Target, a host attachment protein from Bacteroidota: MRKRVGIWLDFNEANIIELGAGGKKDVKITTVPSGIEHYHPKGGARSKTPYGPMDQMSEKTYLERRKAQEKAYFKKLMEAVKDADDLFIFGPAEAREGLEKAIRANNNFRPRLWGSERVDYITQNQKVAKVRDFFSERNIF

Starting antibody Fv: VH: QVQLVQSGAEVKKPGASVKVSCKASGYTDDIENINWVRQAPGQGLEWIGWINTDTGKTKYNEKFKGRVTMTRDTSISTAYMELSRLRSDDTAVYYCATRVFSPDDDGSYWGQGTLVTVSS VL: DIQMTQSPSSLSASVGDRVTITCKASQNVSYLHAWFQQKPGKAPKALIYSTDYLSSGVPSRFSGSGSGTDFTLTISSLQPEDFATYYCQQGYHPPKTFGQGTKLEIK

A model of the two together, with the target as the first chain:
């Protein structure tokens, strides 16, 4: 049996949705946090308490660290689904496009990307339904 | 494993309708969509559409839109394809087919075919 | 609609030969591609789906390859029971479409 997986992602987290037998009987959902730190330079000029170590960085240093964190996030997702056969990714444009680019740049990534689709924030049940519909409509019979 | 058994051959006049049945047996809970395909004598294969047996949702080939209706009866594990306003070029063998995804079976299953002959 | 064009339309080969049949899609179908075998009077039988994934019960002498628009079915050592017509299929965009068929005759 081919392992069919969908990933909904933004820059806060990803939901890895693995379809089971018949596509609807079993669904395994794994949540992967992005690990991306929020940049919040000093609040208004009147703030007396910094938000944390990241909030005191220069913008340049933050952007370099953010880029490394995004790369690590996409690498972690690709590792988490490396044993999938068929892959669908969806979600807000920036995170989804970043993962798609990372996948296409890796000649050793085994899963086959069936599609990539922009979807705004939706419920967990809607994410599952999206994955089921995507694969069932494209099944070769 | 799954078996698909179709209704028998039919002879129709132009302008009539035909309704072909496809009864599934075996591990039918593993079926997602039933596809319908036809094959005119000596010709290749043509996809008509699919029906999701759980939800009843359908997708039709635009060529048949307005003439085809797919339904199902979940209580008897049977899908139906009805083609209306028949023409002589609708003469074909009509197949139902599905692909199953389970740990024990990911096979492709086709019905035996139903010959529909449209002649004046 | 995505057109699927098979080559050749027919061929003859001897038992033991390596046989190659090609299928060209008019648009990128990714790897949502399959091969079917049909013998006279019978329904089609799936050989390969997802481009190169062998269906259950299909002999290992059958293999598939390709991506995007160009796909190939290979029979590594032809057997007498391989006499049939072969069809490719895409499932990427509706309507799902089939190639016109390739008739394989055994010498």
């Amino acid at each position: 049996m081919r392992k069919r997986v969908g990933i909904w992602l933004d820059f806060n987290e990803a939901n890895i949705i693995e379809l089971g037998a018949g596509g609807k009987k079993d669904v395994k959902i794994t949540t992967v946090p992005s690990g991306i730190e929020h940049y919040h330079p000093k609040g208004g000029a009147r703030s007396k308490t910094p938000y944390g170590p990241m909030d005191q960085m220069s913008e340049k240093t933050y952007l370099e660290r953010r880029k490394a964190q995004e790369k690590a996030y996409f690498k972690k997702l690709m590792e988490a689904v490396k044993d999938a056969d068929d892959l669908f990714i969806f979600g807000p444009a920036e995170a989804r496009e970043g993962l798609e680019k990372a996948i296409r740049a890796n000649n050793n990534f085994r899963p086959r990307l069936w599609g990539s689709e922009r979807v705004d924030y939706i419920t967990q049940n809607q994410k599952v339904a999206k994955v089921r519909d995507f694969f069932s409509e494209r099944n070769i019979f | 494993q799954v078996q698909l058994v179709q209704s028998g051959a039919e002879v129709k006049k132009p302008g009539a309708s035909v309704k072909v049945s496809c009864k599934a047996s075996g591990y039918t809970d593993d079926i997602e969509n039933i596809n319908w395909v036809r094959q005119a004598p000596g010709q290749g294969l043509e996809w008509i559409g699919w029906i999701n047996t759980d939800t009843g949702k359908t997708k039709y080939n635009e060529k048949f839109k307005g003439r085809v209706t797919m339904t199902r009866d979940t209580s008897i594990s049977t899908a139906y394809m009805e083609l209306s306003r028949l023409r002589s070029d609708d003469t074909a063998v009509y197949y139902c087919a599905t692909r199953v995804f389970s740990p024990d079976d990911d096979g492709s299953y086709w019905g035996q075919g139903t010959l529909v002959t449209v002649s004046s | 609609d995505i057109q699927m064009t098979q080559s050749p339309s027919s061929l003859s080969a001897s038992v033991g030969d390596r046989v190659t049949i090609t299928c060209k899609a008019s648009q990128n179908v990714s790897y949502l591609h399959a091969w079917f075998q049909q013998k006279p009077g019978k329904a089609p039988k799936a050989l390969i789906y997802s481009t190169d994934y062998l269906s259950s019960g299909v002999p290992s002498r059958f293999s598939g390859s390709g991506s995007g628009t160009d796909f190939t079915l290979t029979i590594s050592s032809l057997q007498p029971e391989d006499f049939a017509t072969y069809y490719c299929q895409q499932g990427y965009h509706p309507p799902k479409t089939f190639g016109q068929g390739t008739k394989l005759e055994i010498k």

Numbering is sequential along each chain. Antibody residues are marked VH or VL, and unmarked residues are the target's. The site combines the target's N-terminus (Met1, Arg2, Arg4), the loop around Gly23 and Lys24, the stretch from Arg112 to Trp114, and a helix leading into the tail of Asn139, Ile140 and Phe141. That last residue sits between VH and VL, largely among framework side chains.

All structures and binding outcomes here come from a model, and none has been measured. Each candidate is made from, and compared with, the best design so far, called the baseline.

Problem: VH Asp30 grazes Gly22 and Lys25, while VH Arg99 in CDR-H3 rests against Ile140 and hydrogen-bonds to its backbone. What do VH D30L and VH R99I do together?

Solution: The pair is predicted to be deleterious and is dropped. VH Leu30 only brushes Gly22. VH Ile99 lies against Asn139 and Ile140, but its side chain cannot donate a hydrogen bond, a plausible cost.

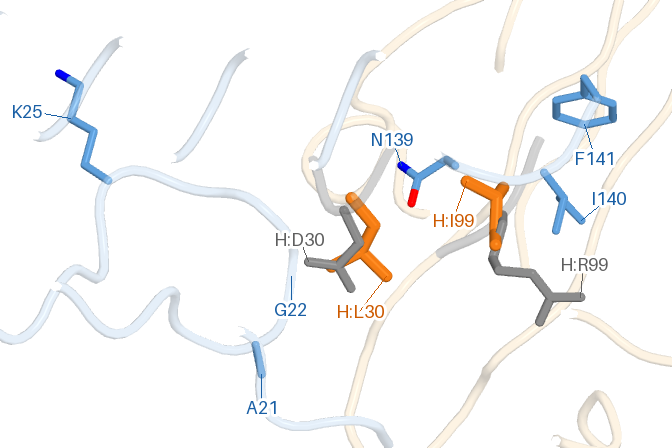
VH R99I and VH D30L near Gly22, Asn139 and Ile140, with old side chains gray, new ones orange and target residues blue. In every panel, a dashed line is a polar contact in that particular model; a bond that most other predictions lack is treated as absent in the text.

Problem: VH Asn35 contacts Phe141, VH Arg99 bonds to Ile140, and VH Phe101 meets Met1, Arg4, Asn139 and the Gly22 backbone. How do VH N35G, VH R99W and VH F101W fare?

Solution: This set is predicted to be deleterious, so the baseline stands. VH Gly35 hardly reaches Phe141, VH Trp99 loses the Ile140 hydrogen bond, and VH Trp101 keeps only Met1 and Arg4. Any of these losses could contribute.

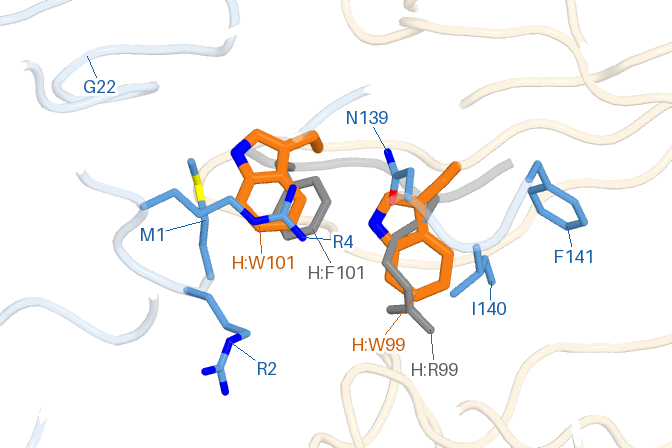
VH F101W and VH R99W with Met1, Arg4, Asn139 and Ile140.

Problem: VL Gly91 in CDR-L3 makes only glancing contact with Arg138 and Ile140. What follows from VL G91A?

Solution: The edit is predicted to be beneficial and enters the baseline. Alanine packs against both residues, suggesting that its methyl group fills a small gap.

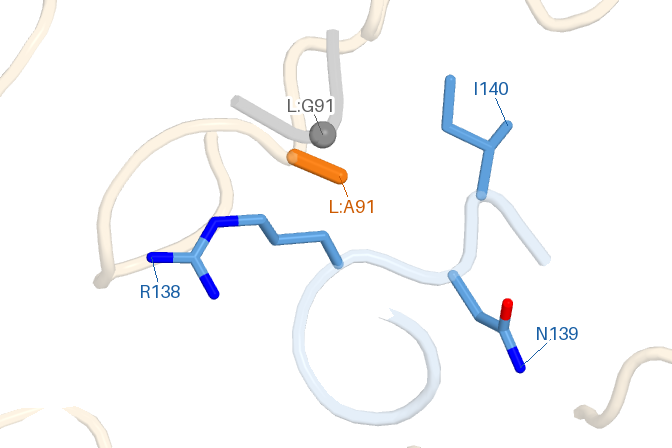
VL G91A beside Arg138, Asn139 and Ile140.

Problem: Framework residue VL Tyr49 leans on Ile140. What is the effect of VL Y49T?

Solution: It is predicted to be neutral and is not kept. Threonine still reaches Ile140, so the aromatic ring seems dispensable.

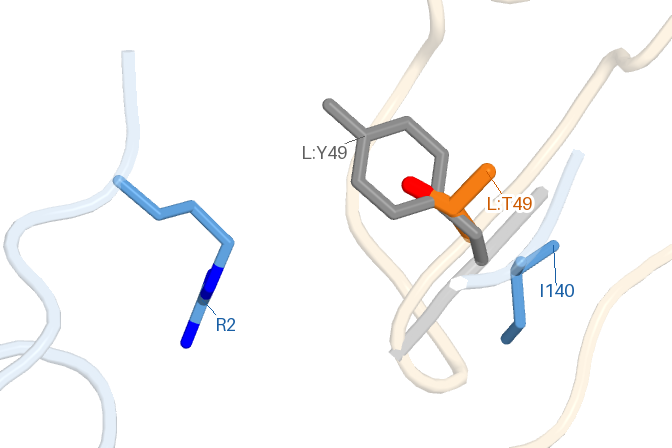
VL Y49T with Arg2 and Ile140.

Problem: VH Thr98 skims Phe141, and VL Ser30 in CDR-L1 hydrogen-bonds to the Leu113 backbone. How do VH T98P and VL S30F compare?

Solution: Together they are predicted to be neutral, leaving the baseline unchanged. VH Pro98 has no stable contact, while VL Phe30 spreads over Glu100 and Leu113 through Ser116. The antibody shifts, and losing the Leu113 bond and the salt bridge from VH Glu32 to Arg4 may offset the added packing.

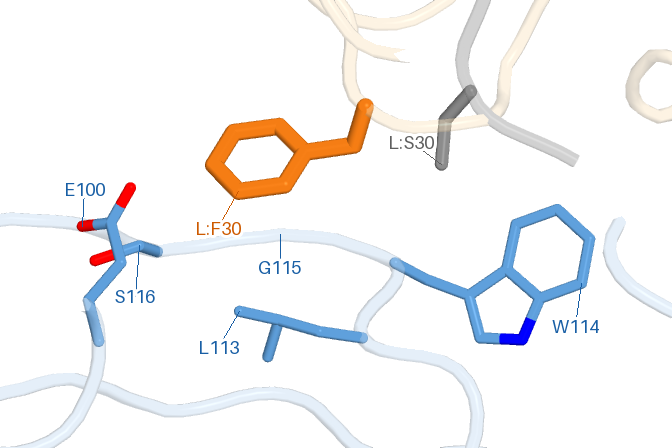
VL S30F with Glu100 and Leu113 through Ser116.

Problem: VL Tyr49 still rests on Ile140. What does VL Y49W do?

Solution: This edit is predicted to be neutral and is set aside. Tryptophan touches Arg2 as well as Ile140. With threonine also tolerated, size appears to matter little here.

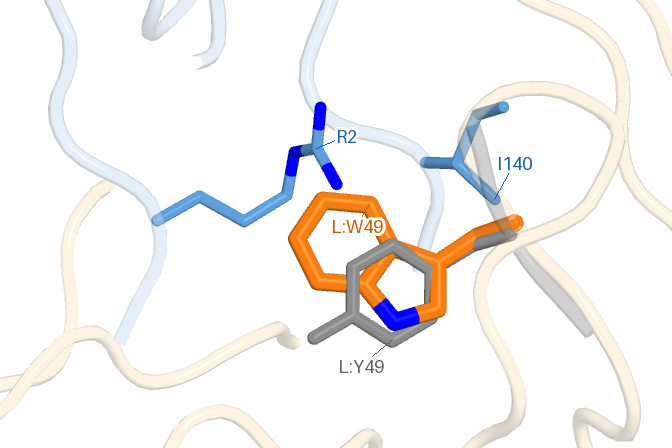
VL Y49W with Arg2 and Ile140.

Problem: VH Asn33 in CDR-H1 lies against Ser136, and VL Tyr53 in CDR-L2 against Arg2. What comes of VH N33R with VL Y53D?

Solution: The combination is predicted to be strongly deleterious and is discarded. VH Arg33 forms a salt bridge with Asp133, and VL Asp53 with Arg2. However, VH Lys57 loses Asp133, while VH Glu32 loses its bonds to Arg4 and Asn139 and sits near the like-charged Asp133. The new pairs probably cannot repay that disruption.

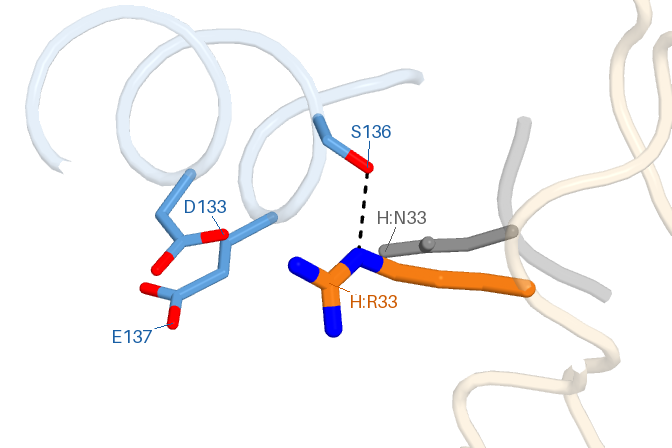
VH N33R with Asp133, Ser136 and Glu137.

Problem: VH Asn35 borders Phe141. How does VH N35F turn out?

Solution: Alone, it is predicted to be strongly deleterious, and asparagine stays. The new ring contacts Ile140 and Phe141, but VH Val37 loses Phe141, and the hydrogen bonds from VH Arg99 to Ile140 and VH Glu32 to Asn139 disappear. The added bulk likely unseats the tail.

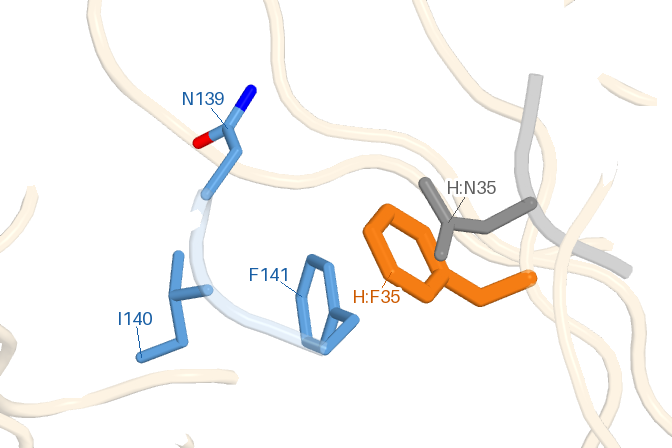
VH N35F with Asn139, Ile140 and Phe141.

Problem: VH Asp29 brushes Gly22, and VH Ser102 brushes Met1 and Ala21. What do VH D29M and VH S102L change?

Solution: They are predicted to be neutral, and neither is retained. VH Met29 finds no lasting partner and VH Leu102 remains peripheral, so probably little hydrophobic surface is buried.

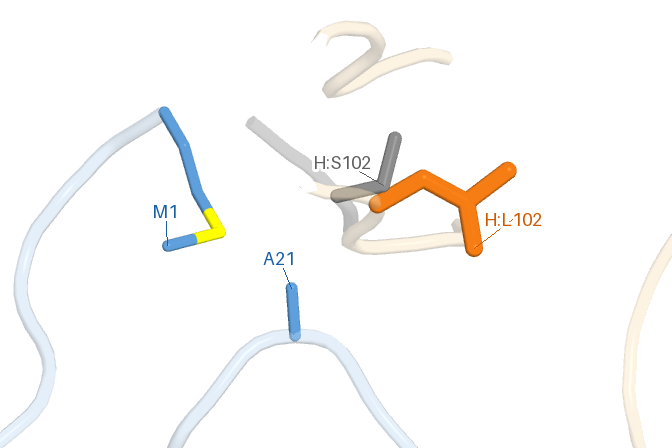
VH S102L with Met1 and Ala21.

Problem: VH Asp29 remains in faint contact with Gly22. What about VH D29E?

Solution: The baseline holds, as the edit is predicted to be neutral. Glutamate merely grazes Lys24, consistent with a position that contributes little.

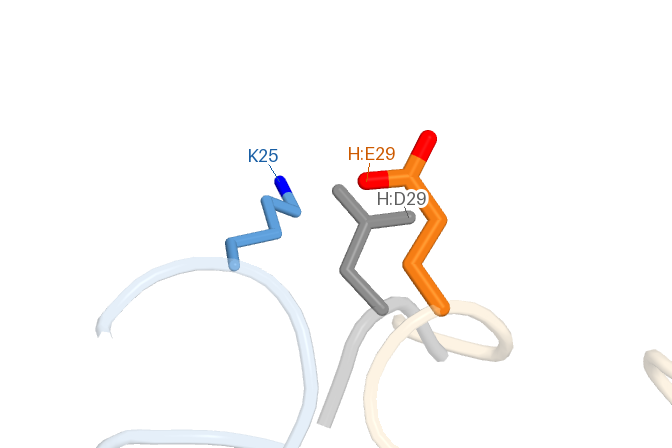
VH D29E near Lys25.

Problem: VH Phe101 contacts Met1 and Arg4 and shares a backbone hydrogen bond with Gly22, while VL Leu32 meets Trp114 and Arg138. How do VH F101H and VL L32I fare?

Solution: The pair is predicted to be beneficial and is carried forward. VH His101 gives up the Gly22 bond but keeps its packing and hydrogen-bonds to Arg4 and the Arg2 backbone. VL Ile32 keeps the same partners, and VH Asn33 and VH Asn35 gain bonds to Asn139. A compact polar ring may suit this patch, though its effect is not isolated.

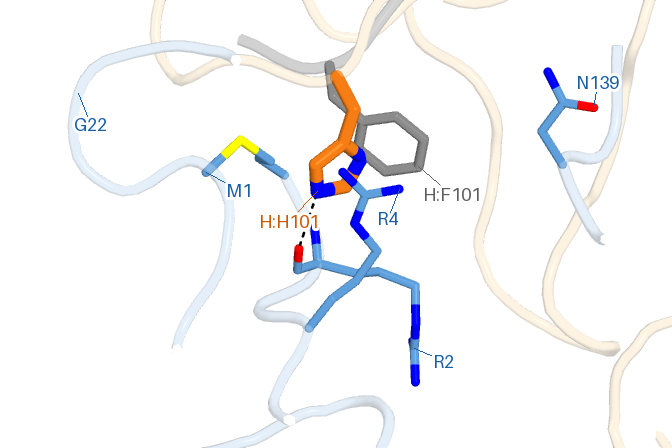
VH F101H with Met1, Arg2, Arg4 and Gly22.

Problem: VH Ser102 skims Met1 and Gly23, VL Ser30 bonds to the Leu113 backbone, and VL Pro94 has no consistent contact. What results from VH S102T, VL S30N and VL P94F?

Solution: This set is predicted to be beneficial and becomes the baseline. VH Thr102 settles against Gly23, VL Asn30 preserves the Leu113 bond, and VL Phe94 covers Glu137 and Arg138. Extra packing is a likely explanation, but no single edit can be credited.

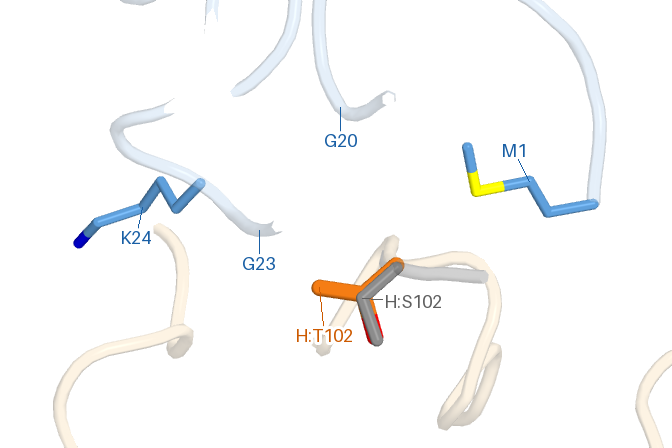
VH S102T with Met1, Gly23 and Lys24.

Problem: VH Ile31 hydrogen-bonds to Lys24 through its own backbone. What does VH I31L do?

Solution: The swap is predicted to be neutral and is not adopted. The bond persists, presumably because it does not involve the VH side chain.

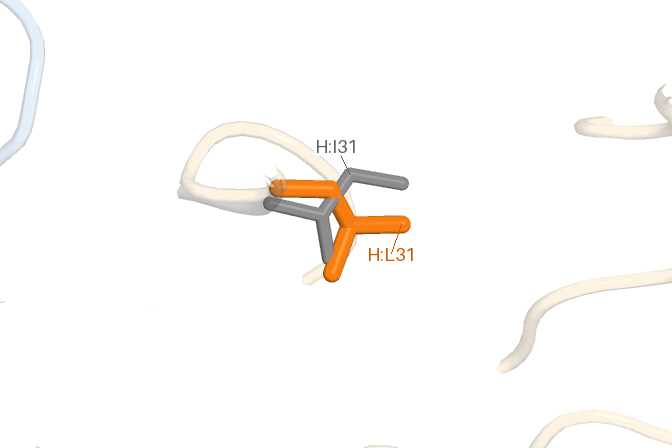
VH I31L, with no target residue close enough to be drawn.

Problem: VL Asp52 in CDR-L2 forms a salt bridge with Arg112. What is the effect of VL D52R?

Solution: The edit is predicted to be deleterious, so aspartate remains. Arginine still touches Arg112, but repulsion probably replaces attraction.

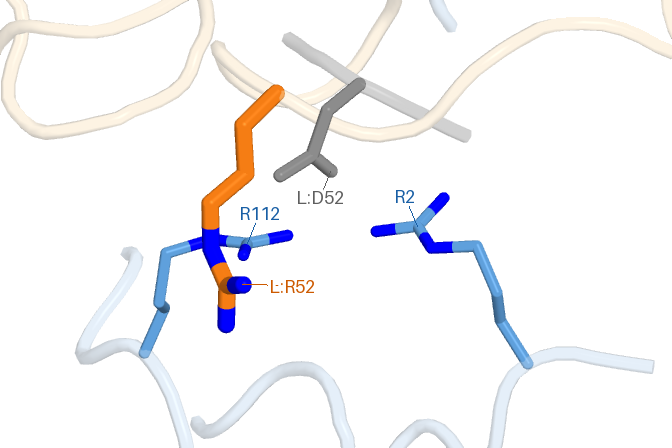
VL D52R with Arg2 and Arg112.

Problem: VH Asp30 now bonds to the Lys24 backbone, VL Ser50 bonds to Arg2 and Arg112, and VL Tyr92 grazes Trp114 and Arg138. How do VH D30S, VL S50H and VL Y92P compare?

Solution: Jointly they are predicted to be deleterious and are left out. VH Ser30 loses Lys24, and VL Pro92 stays marginal. VL His50 reaches Trp114 and bonds to Asn139, but the Arg2 hydrogen bond goes, as do those from VH Asn33 and VH Asn35 to Asn139. These losses may outweigh the gains.

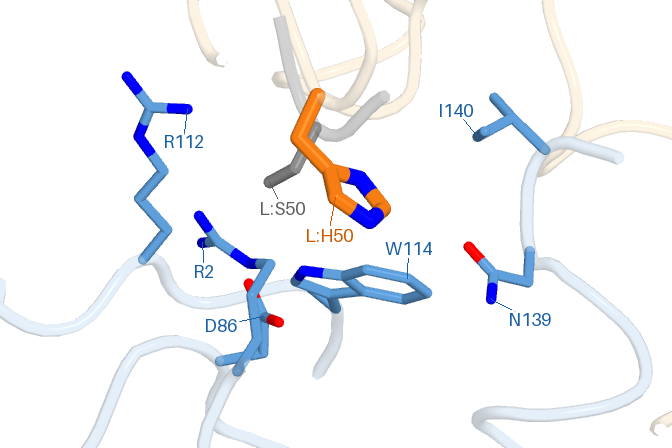
VL S50H with Arg2, Arg112, Trp114 and Asn139.

The best design carries VH F101H and S102T with VL S30N, L32I, G91A and P94F. Together these are predicted to be strongly beneficial relative to the start, and the interface is modelled with confidence.

Final design: VH: QVQLVQSGAEVKKPGASVKVSCKASGYTDDIENINWVRQAPGQGLEWIGWINTDTGKTKYNEKFKGRVTMTRDTSISTAYMELSRLRSDDTAVYYCATRVHTPDDDGSYWGQGTLVTVSS VL: DIQMTQSPSSLSASVGDRVTITCKASQNVNYIHAWFQQKPGKAPKALIYSTDYLSSGVPSRFSGSGSGTDFTLTISSLQPEDFATYYCQQAYHFPKTFGQGTKLEIK

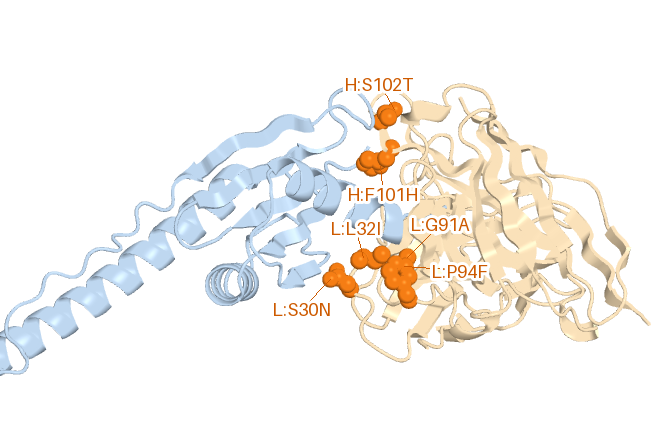
The final complex, with the target pale blue, the antibody pale orange and side chains that differ from the start as orange spheres.

The predictions favor a binder that encloses Phe141 with hydrophobic residues such as VH Val37, VH Trp47, VL Phe36 and VL Phe98, and lines the tail with hydrogen-bonding side chains: asparagine at VH 33 and 35, and arginine at VH 99. They support acidic residues facing Arg112 and Arg4, at VL 52 and VH 32, and alanine at VL 91 beside Arg138. Less certainly, because they arrive in groups, they favor histidine at VH 101, threonine at VH 102 and an aromatic ring at VL 94. VH 29, VH 31 and VL 49 tolerate the substitutions tried. The predictions argue against bulk at VH 35, positive charge at VL 52, and new contacts that displace the existing polar network.